# Substitutions in an antibody Fv against a type III secretion protein

The target is a type III secretion protein from Paracoccus.

Target sequence: MMTSAVPADQTDDLHLLMATAILCGQRGVEAHLLPVFDSWALAYPRDALAGIGRGLYLLGQGDAESAFQTIRHAAENSLTRADQARDVLESLAADLPQYAG

Starting Fv, numbered sequentially along each chain: VH: DVQLQESGPSLVKPSQTLSLTCSVTGDSITLGVSSWIRKFPGNRLEYMGYVLFLGLTGYNPSLKSRISITRDTSKNQYYLDLNSVTTEDTATYYCANNPNDYWGQGTLVTVSA VL: DIVLTQSPATLSVTPGNSVSLSCRASQSILLFLHWYQQKSHESPRLLIKAASERVSGIPSRFSGSGSGTDFTLSINSVETEDFGMYFCQQIFDSQITFGGGTKLEIK

The two are predicted to dock like this:
């Protein structure tokens, strides 16, 4: 996907950021990346990246209900990267169908 | 087009609570960042706080014990409550949205005995 | 607290000349810096977000650059409507702050 505010050659970096958000959530710390996702939301509230990142962080913390709610909100309401939020949501729903909605 | 309008008192006495309303038309407040910013005499701007998606809030630490930002999505309004005001809270108060692309006209609030 | 230091405090320029305004952060804020213009008796207006992204409707004579701690707003060929206050704002780490401003005035 090349039309985002993040440079197009950053797709692997986006997946790395997603994995990092999950790991930080699992360790129960305010990760360096969570503040970056929050800053991104303040700058780009209609881009799904911040919602995806925060949702994956919440999933890592064991709060699947809030994670799905956050990612679903991003998938339904974002102007950019909404398709990536939907893909993440579908992947999670396959593993956790009680939250698929 | 998106429009924001502040409303509330222009004069508040010390120790009281300052309460302001931001009314938004042209876009839903659930889809962006809803902020309060104030400008002191002497052209100093201070960011007071925000409400983000799903009701997440962030507050200026210097105000954290006194500030509350809330919203009513059915009215497309959000609110500022600032408790225990002093004359140092005299300022022009702005509401702003997305991500501060749209601003209200500002409302001067004077805190005076 | 992240402190933003803007320099100079006042910049006098003849219309048609170009200027650069500086904003320096006390610690890295990555790219999370915005630039605003505020003219007398008006609300602030966002010019540049995320260090370098010009907001729709802002003339191309405005540009932003920098990352980390050192940021610059450039105005190429200043026009008479450009005079007023310019503020930088950082939005990193949820402690959002403004710089003290630069007044751009006619020489």
């Amino acid at each position: 996907m090349m039309t985002s505010a993040v440079p197009a050659d950053q797709t692997d970096d986006l997946h790395l950021l997603m994995a990092t958000a999950i790991l930080c959530g699992q360790r129960g710390v305010e990760a360096h990346l969570l503040p970056v996702f929050d800053s991104w939301a303040l700058a780009y509230p209609r881009d799904a990246l911040a919602g995806i990142g925060r949702g994956l962080y919440l999933l890592g913390q064991g709060d699947a209900e809030s994670a799905f709610q956050t990612i679903r909100h991003a998938a339904e309401n974002s102007l950019t990267r909404a398709d990536q939020a939907r893909d993440v949501l579908e992947s999670l729903a396959a593993d956790l169908p009680q939250y698929a909605g | 087009d998106v429009q924001l309008q502040e409303s509330g008192p222009s004069l508040v006495k010390p120790s009281q609570t300052l309460s302001l309303t931001c009314s938004v038309t042209g876009d839903s407040i659930t889809l962006g960042v809803s902020s309060w910013i104030r400008k002191f005499p002497g052209n100093r701007l201070e960011y007071m706080g925000y409400v983000l998606f799903l009701g997440l809030t962030g507050y200026n630490p210097s105000l954290k014990s006194r500030i509350s930002i809330t919203r009513d999505t059915s009215k497309n309004q959000y609110y500022l409550d600032l408790n225990s005001v002093t004359t140092e809270d005299t300022a022009t108060y702005y509401c702003a949205n997305n991500p501060n692309d749209y601003w209200g006209q500002g409302t001067l609030v004077t805190v005076s005995a | 607290d992240i402190v933003l230091t803007q320099s100079p405090a006042t910049l006098s320029v003849t219309p048609g000349n170009s200027v650069s305004l500086s904003c320096r952060a006390s610690q890295s804020i990555l790219l999370f810096l915005h630039w605003y213009q505020q003219k007398s008796h008006e609300s602030p207006r966002l010019l540049i977000k995320a260090a370098s992204e010009r907001v729709s409707g802002i003339p191309s004579r405005f540009s932003g650059s920098g990352s980390g701690t050192d940021f610059t707003l450039s105005i190429n060929s200043v026009e008479t409507e450009d005079f007023g206050m310019y503020f930088c704002q950082q939005i990193f780490d949820s402690q959002i702050t403004f710089g003290g401003g630069t007044k751009l005035e006619i020489k």

All structures and binding outcomes here are computed predictions, with no affinity measurements behind them.

## Candidate 1

Together, H:Phe53Trp and L:Ala50Thr are predicted to strengthen binding greatly (H: and L: mark the heavy and light chains, and unprefixed residues belong to the target). In CDR-H2, H:Phe53 rests only on Arg54, whereas the larger tryptophan also reaches Ala41, Gly51, Thr70 and His73. In CDR-L2, threonine keeps alanine's contact with Tyr44 and adds a hydrogen bond to it. Broader packing and the new bond may both help, but the pose also shifts, and their effects cannot be separated. This candidate becomes the current lead.

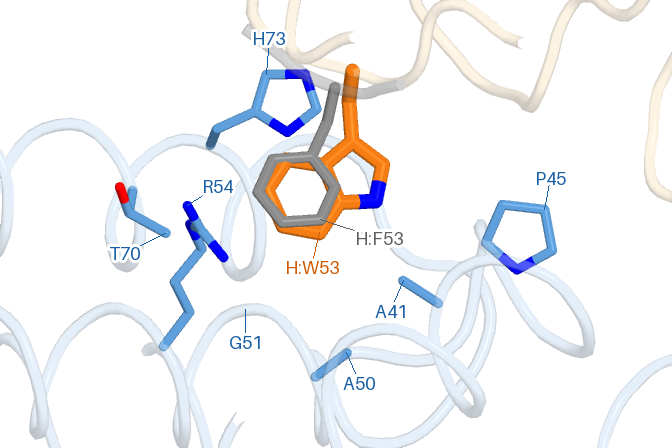
H:Phe53Trp beside Ala41, Gly51, Arg54, Thr70 and His73, with the old side chain gray, the new one orange and target residues blue. Each close-up shows one of several predicted models, with close polar atoms joined by dashes; the description keeps to bonds found in a majority of the models.

## Candidate 2

H:Tyr50Trp with H:Pro99Trp is predicted to weaken binding sharply. In the current lead, H:Tyr50 of CDR-H2 lies against Leu42, and H:Pro99 of CDR-H3 against Ala43. The candidate cannot be placed reliably on the target, so its contacts are unknown. Two bulky indoles may crowd these adjacent helix residues, and removing proline may alter the loop. Neither substitution is kept.

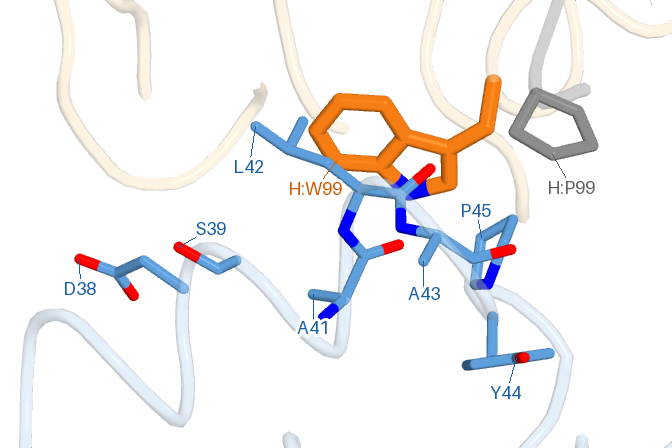
H:Pro99Trp, overlaid on the current lead's pose near Leu42, Ala43 and Pro45.

## Candidate 3

Pairing H:Leu31Phe with H:Tyr50Leu greatly weakens predicted binding. H:Leu31 in CDR-H1 normally meets Arg46 and Asn77, while H:Tyr50 covers Leu42. No dependable complex emerges after the change. A rigid ring might fit poorly at the first site, or leucine might underfill the second. The current lead stands.

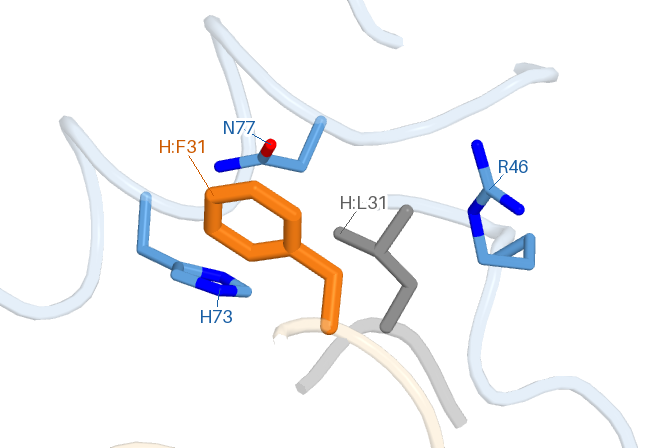
H:Leu31Phe, overlaid on the current lead's pose near Arg46, His73 and Asn77.

## Candidate 4

H:Trp53Asn and H:Asn98Gln are predicted to weaken binding and are dropped. Of tryptophan's partners, the small, polar asparagine retains only His73. Nearby, H:Leu52 loses Ala41 and H:Leu56 loses Arg54. In CDR-H3, glutamine merely grazes Pro45, where H:Asn98 had no stable contact. A new salt bridge from H:Asp27 to Arg46 apparently cannot make up for the lost CDR-H2 packing.

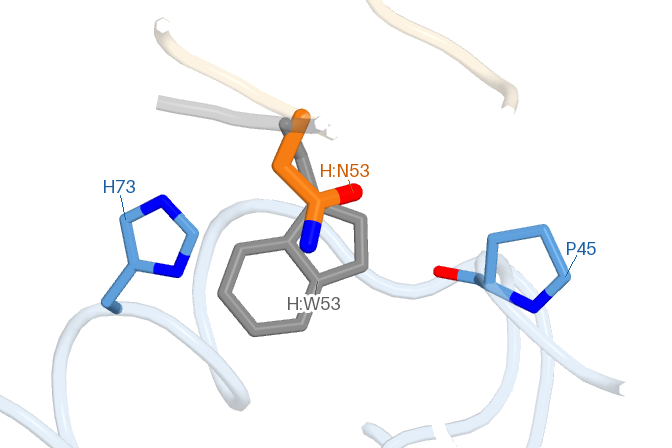
H:Trp53Asn near Pro45 and His73, with the earlier binder overlaid on the new pose.

## Candidate 5

L:Glu53Tyr with L:Phe92Leu leaves predicted binding essentially unchanged. L:Glu53 in CDR-L2 touches Met1 and Tyr44 and hydrogen-bonds to the latter, while tyrosine lies against Pro7 instead. In CDR-L3, phenylalanine skims Val36 and Ser39, and leucine skims only Ser39. L:Ile96 also loses Leu42. The glutamate's bond thus seems dispensable, or else offset by the new packing. The current lead is retained.

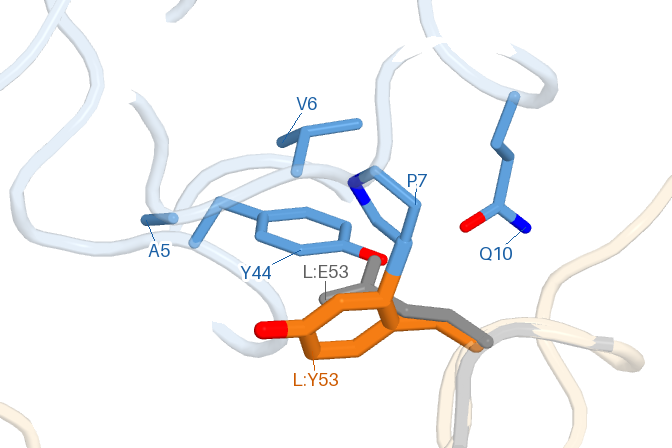
L:Glu53Tyr near Pro7, Gln10 and Tyr44, with the earlier binder overlaid on the new pose.

## Candidate 6

With L:Leu30Glu and L:Lys49Arg, binding is predicted to weaken severely. L:Leu30 in CDR-L1 only brushes Val36, but the framework residue L:Lys49 contacts Met1 and Tyr44 and hydrogen-bonds to the Ala43 backbone. Arginine preserves the charge, yet its broad guanidinium may not suit that geometry, and glutamate may put a charge beside nonpolar surface. Without a reliable pose, both ideas remain conjecture. The pair is discarded.

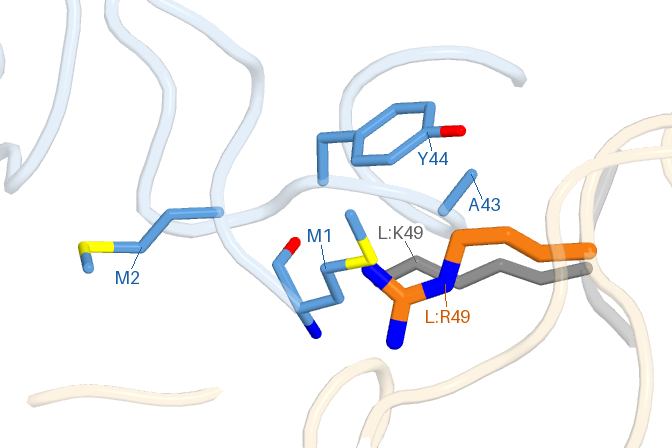
L:Lys49Arg, overlaid on the current lead's pose near Met1, Ala43 and Tyr44.

## Candidate 7

H:Tyr50His and L:Asp93Gly are predicted to strengthen binding. Histidine maintains tyrosine's contact with Leu42 using a smaller ring. In CDR-L3, glycine gives up aspartate's packing against Pro35 and its backbone hydrogen bond to Ser39, while L:Ile96 loses Leu42. These contacts do not explain the gain, although glycine might relieve loop strain or avoid the cost of desolvating a carboxylate. Both substitutions join those of candidate 1 in the current lead.

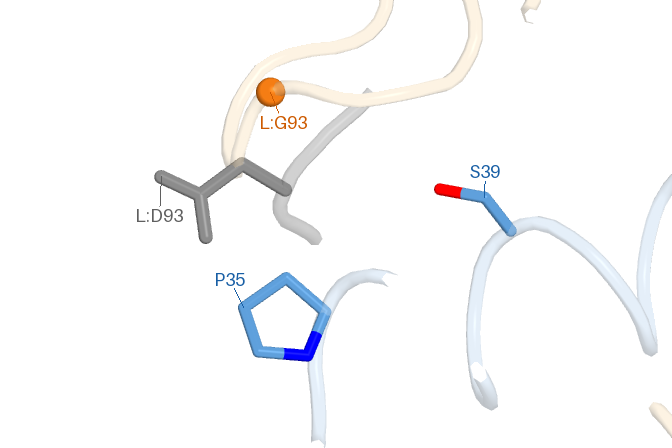
L:Asp93Gly beside Pro35 and Ser39.

## Candidate 8

Combining H:Leu54Met with L:Lys49Leu weakens predicted binding. In CDR-H2, methionine meets Gln69, Thr70 and His73, as leucine does. L:Leu49 still touches Tyr44 but has no amino group to bond to the Ala43 backbone. H:Trp53 also loses its Arg54 contact and a hydrogen bond that it makes to the Pro45 backbone in the current lead. These losses plausibly outweigh the return of L:Ile96 to Leu42, and neither substitution is adopted.

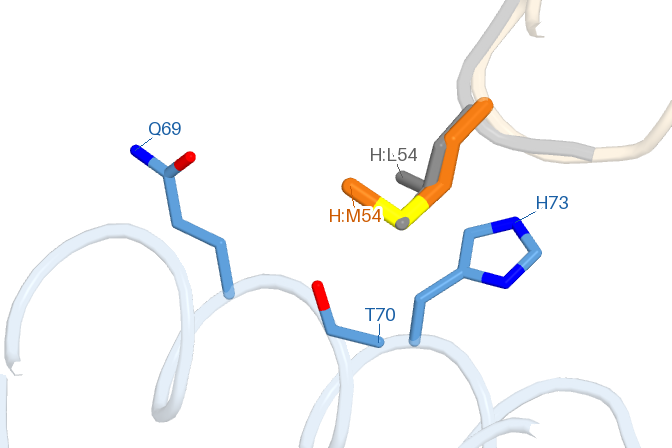
H:Leu54Met beside Gln69, Thr70 and His73.

## Candidate 9

H:Val33Ile plus H:His50Ile is predicted to weaken binding greatly and is set aside. H:Val33 in CDR-H1 sits against Leu42 and Pro45, and H:His50 shares Leu42. The new complex is too uncertain to interpret. Lengthening one side chain while replacing a flat ring with a branched one may spoil the fit around Leu42, however hydrophobic the replacements are.

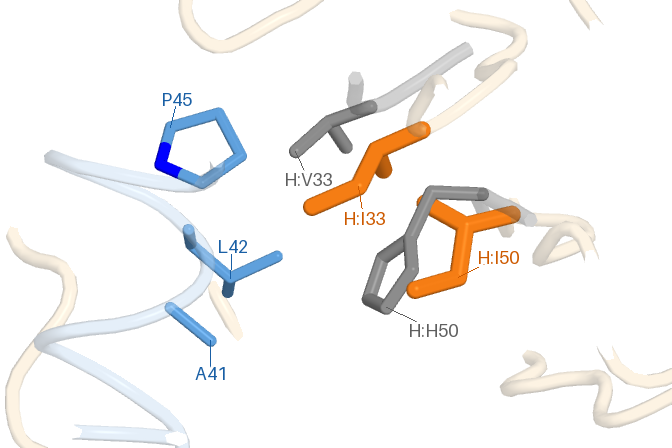
H:Val33Ile and H:His50Ile, overlaid on the current lead's pose near Ala41, Leu42 and Pro45.

## Candidate 10

H:Leu31Phe, now with L:Phe32Tyr, weakens predicted binding sharply. H:Leu31 contacts Arg46 and Asn77, and L:Phe32 in CDR-L1 nestles against Val36, Ser39 and Trp40. No trustworthy pose shows their replacements. Burying a tyrosine hydroxyl could be costly, but H:Leu31Phe also appears in candidate 3 and could equally be responsible. The current lead stays.

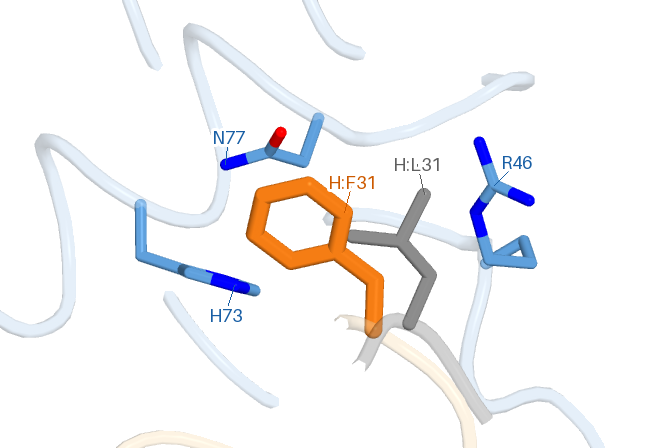
H:Leu31Phe beside Arg46, His73 and Asn77, superimposed on the current lead's pose.

## Candidate 11

H:Leu54Ser and L:Leu30Phe are predicted to weaken binding. Serine holds none of leucine's contacts with Gln69, Thr70 and His73. In addition, H:Leu52 and H:Trp53 both lose Ala41, and the tryptophan loses Gly51. L:Phe30 trades a glancing contact with Val36 for packing against Leu17, which L:Phe32 now also reaches. That gain seems too small to offset a loosened CDR-H2, and the pair is dropped.

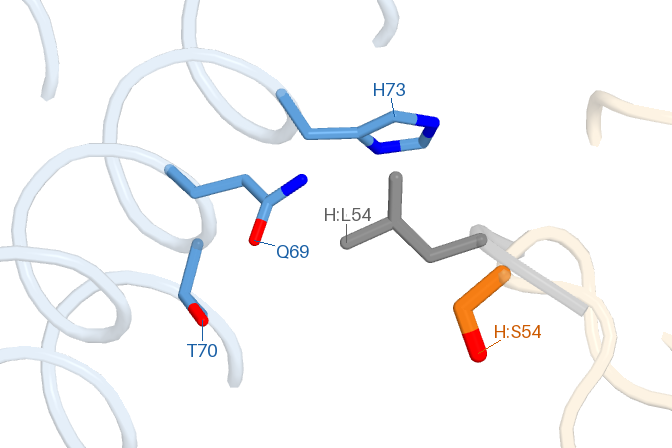
H:Leu54Ser beside Gln69, Thr70 and His73.

## Candidate 12

With H:Leu54Phe and L:Phe92Tyr, predicted binding weakens. H:Phe54 keeps leucine's partners, but its bulk may displace its neighbors: H:Leu52 loses Ala41, H:Trp53 loses Thr70 and H:Leu56 loses Arg54. L:Phe92 rests on Pro35 and Val36 in the current lead, whereas tyrosine only grazes them and Ser39. H:Leu31 gains a backbone hydrogen bond to Arg46, apparently too little compensation. Neither substitution carries forward.

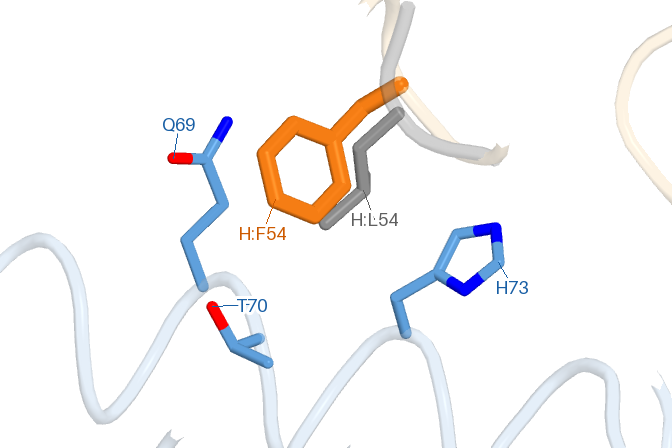
H:Leu54Phe beside Gln69, Thr70 and His73.

## Candidate 13

H:Leu54Thr with L:Ser52Thr is predicted to weaken binding, leaving the current lead in place. Shorter and more polar than leucine, H:Thr54 has no steady hold on Gln69, Thr70 or His73. H:Leu52 and H:Trp53 lose Ala41, and the tryptophan's bond to Pro45 disappears. In CDR-L2, L:Ser52 has no stable contact and threonine just brushes Gln10, so the heavy-chain change is the likelier cause.

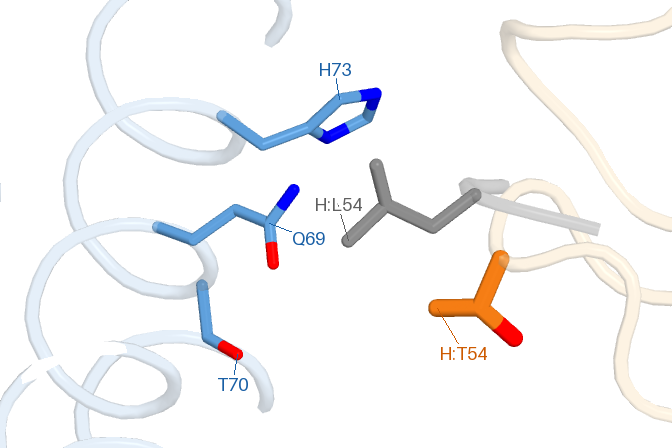
H:Leu54Thr beside Gln69, Thr70 and His73.

## Candidate 14

Introducing H:Leu52Arg alongside H:Leu54Phe weakens predicted binding. Where H:Leu52 packs against Ala41, the long, charged arginine only skims Ala41 and Leu42, nonpolar side chains that offer it no counter-charge. H:Phe54 retains just His73, and H:Trp53 loses Ala41 along with its packing and hydrogen bond at Pro45. Changing both flanking residues appears to unseat the tryptophan. Both leucines are kept.

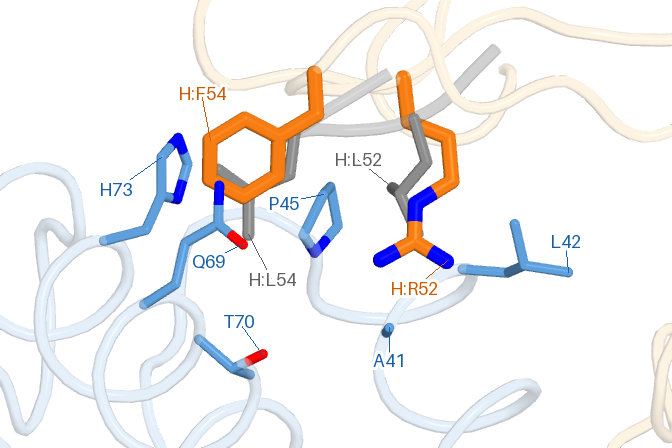
H:Leu54Phe and H:Leu52Arg near Ala41, Leu42, Pro45, Gln69, Thr70 and His73.

## Candidate 15

H:Leu54Thr and L:Phe32Asn are predicted to weaken binding severely and are not adopted. They replace the leucine facing Gln69, Thr70 and His73 and the ring facing Val36, Ser39 and Trp40, and no reliable pose remains. Because H:Leu54Thr accompanies a milder loss in candidate 13, L:Phe32Asn probably adds to the damage. A small amide is a poor substitute for a phenyl ring against valine and tryptophan.

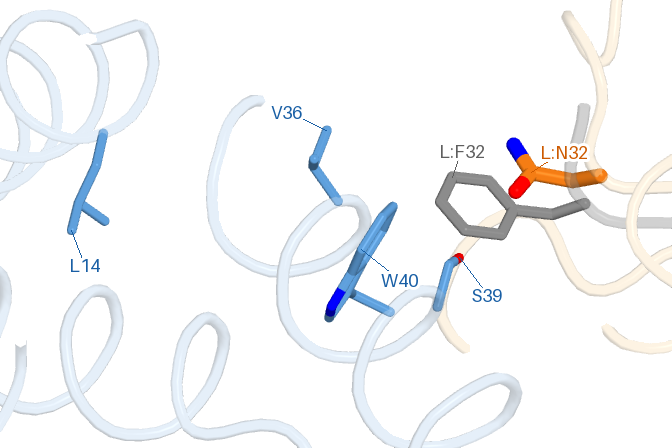
L:Phe32Asn near Leu14, Val36, Ser39 and Trp40.

## Candidate 16

H:Gly32Phe with H:Leu52Asn greatly weakens predicted binding. In CDR-H1, phenylalanine merely exchanges glycine's faint contact with Pro45 for one with Arg46. Asparagine gives up leucine's hold on Ala41, and H:Trp53 loses packing against Ala41, Pro45 and Gly51. L:Leu30 and L:Phe32 gain Leu17, and L:Ile96 regains Leu42, but light-chain gains again seem unable to replace CDR-H2 packing. The current lead is unchanged.

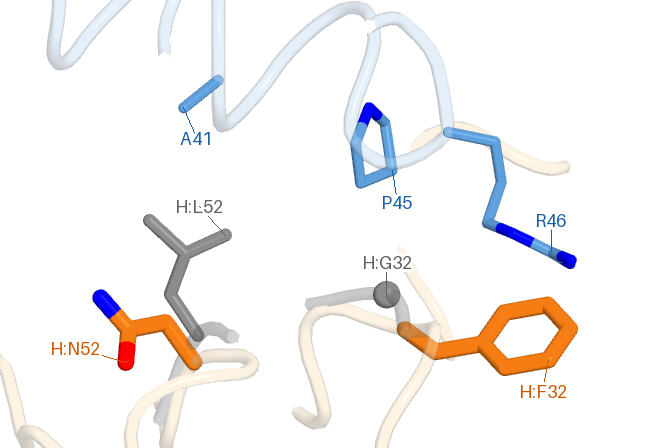
H:Leu52Asn and H:Gly32Phe near Ala41, Pro45 and Arg46.

## The final design

Candidate 7 is the best overall. It carries H:Tyr50His, H:Phe53Trp, L:Ala50Thr and L:Asp93Gly, has a confidently modelled interface, and is predicted to bind far more strongly than the starting Fv.

Final sequence: VH: DVQLQESGPSLVKPSQTLSLTCSVTGDSITLGVSSWIRKFPGNRLEYMGHVLWLGLTGYNPSLKSRISITRDTSKNQYYLDLNSVTTEDTATYYCANNPNDYWGQGTLVTVSA VL: DIVLTQSPATLSVTPGNSVSLSCRASQSILLFLHWYQQKSHESPRLLIKTASERVSGIPSRFSGSGSGTDFTLSINSVETEDFGMYFCQQIFGSQITFGGGTKLEIK

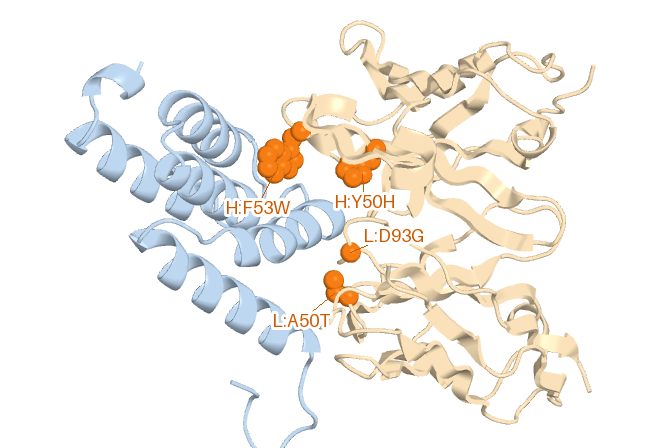
The final complex, with the target pale blue, the binder pale orange and side chains that differ from the start as orange spheres.

## What this target wants from a binder

Because the substitutions come in pairs, preferences at single positions are inferences. The predictions favor a hydrophobic CDR-H2 centered on a large aromatic, H:Trp53, which spans from Ala41 and Pro45 to Arg54, Thr70 and His73. Leucines support it: H:Leu52 on Ala41, H:Leu54 on Gln69, Thr70 and His73, and H:Leu56 on Arg54. Around Leu42, they favor compact H:Val33 and a modest ring at H:50, with histidine in the best design.

On the light chain, they favor phenyl rings at L:32 and L:92 over the helix from Pro35 to Trp40, while the unvaried L:Ile91 bonds through its backbone to Ser39. Ala43 and Tyr44 suit side chains that can both pack and hydrogen-bond, such as L:Lys49 and L:Thr50. L:53 appears more tolerant, and L:93 can be glycine.

The predictions argue against small polar residues at H:52 to H:54, arginine at H:52, and methionine or phenylalanine at H:54. Tryptophan or branched aliphatic residues at H:50, phenylalanine at H:31, and the tested replacements of L:Phe32 and L:Lys49 also accompany weaker predicted binding. New contacts elsewhere do not appear to repay any disturbance of H:Trp53 and its neighbors.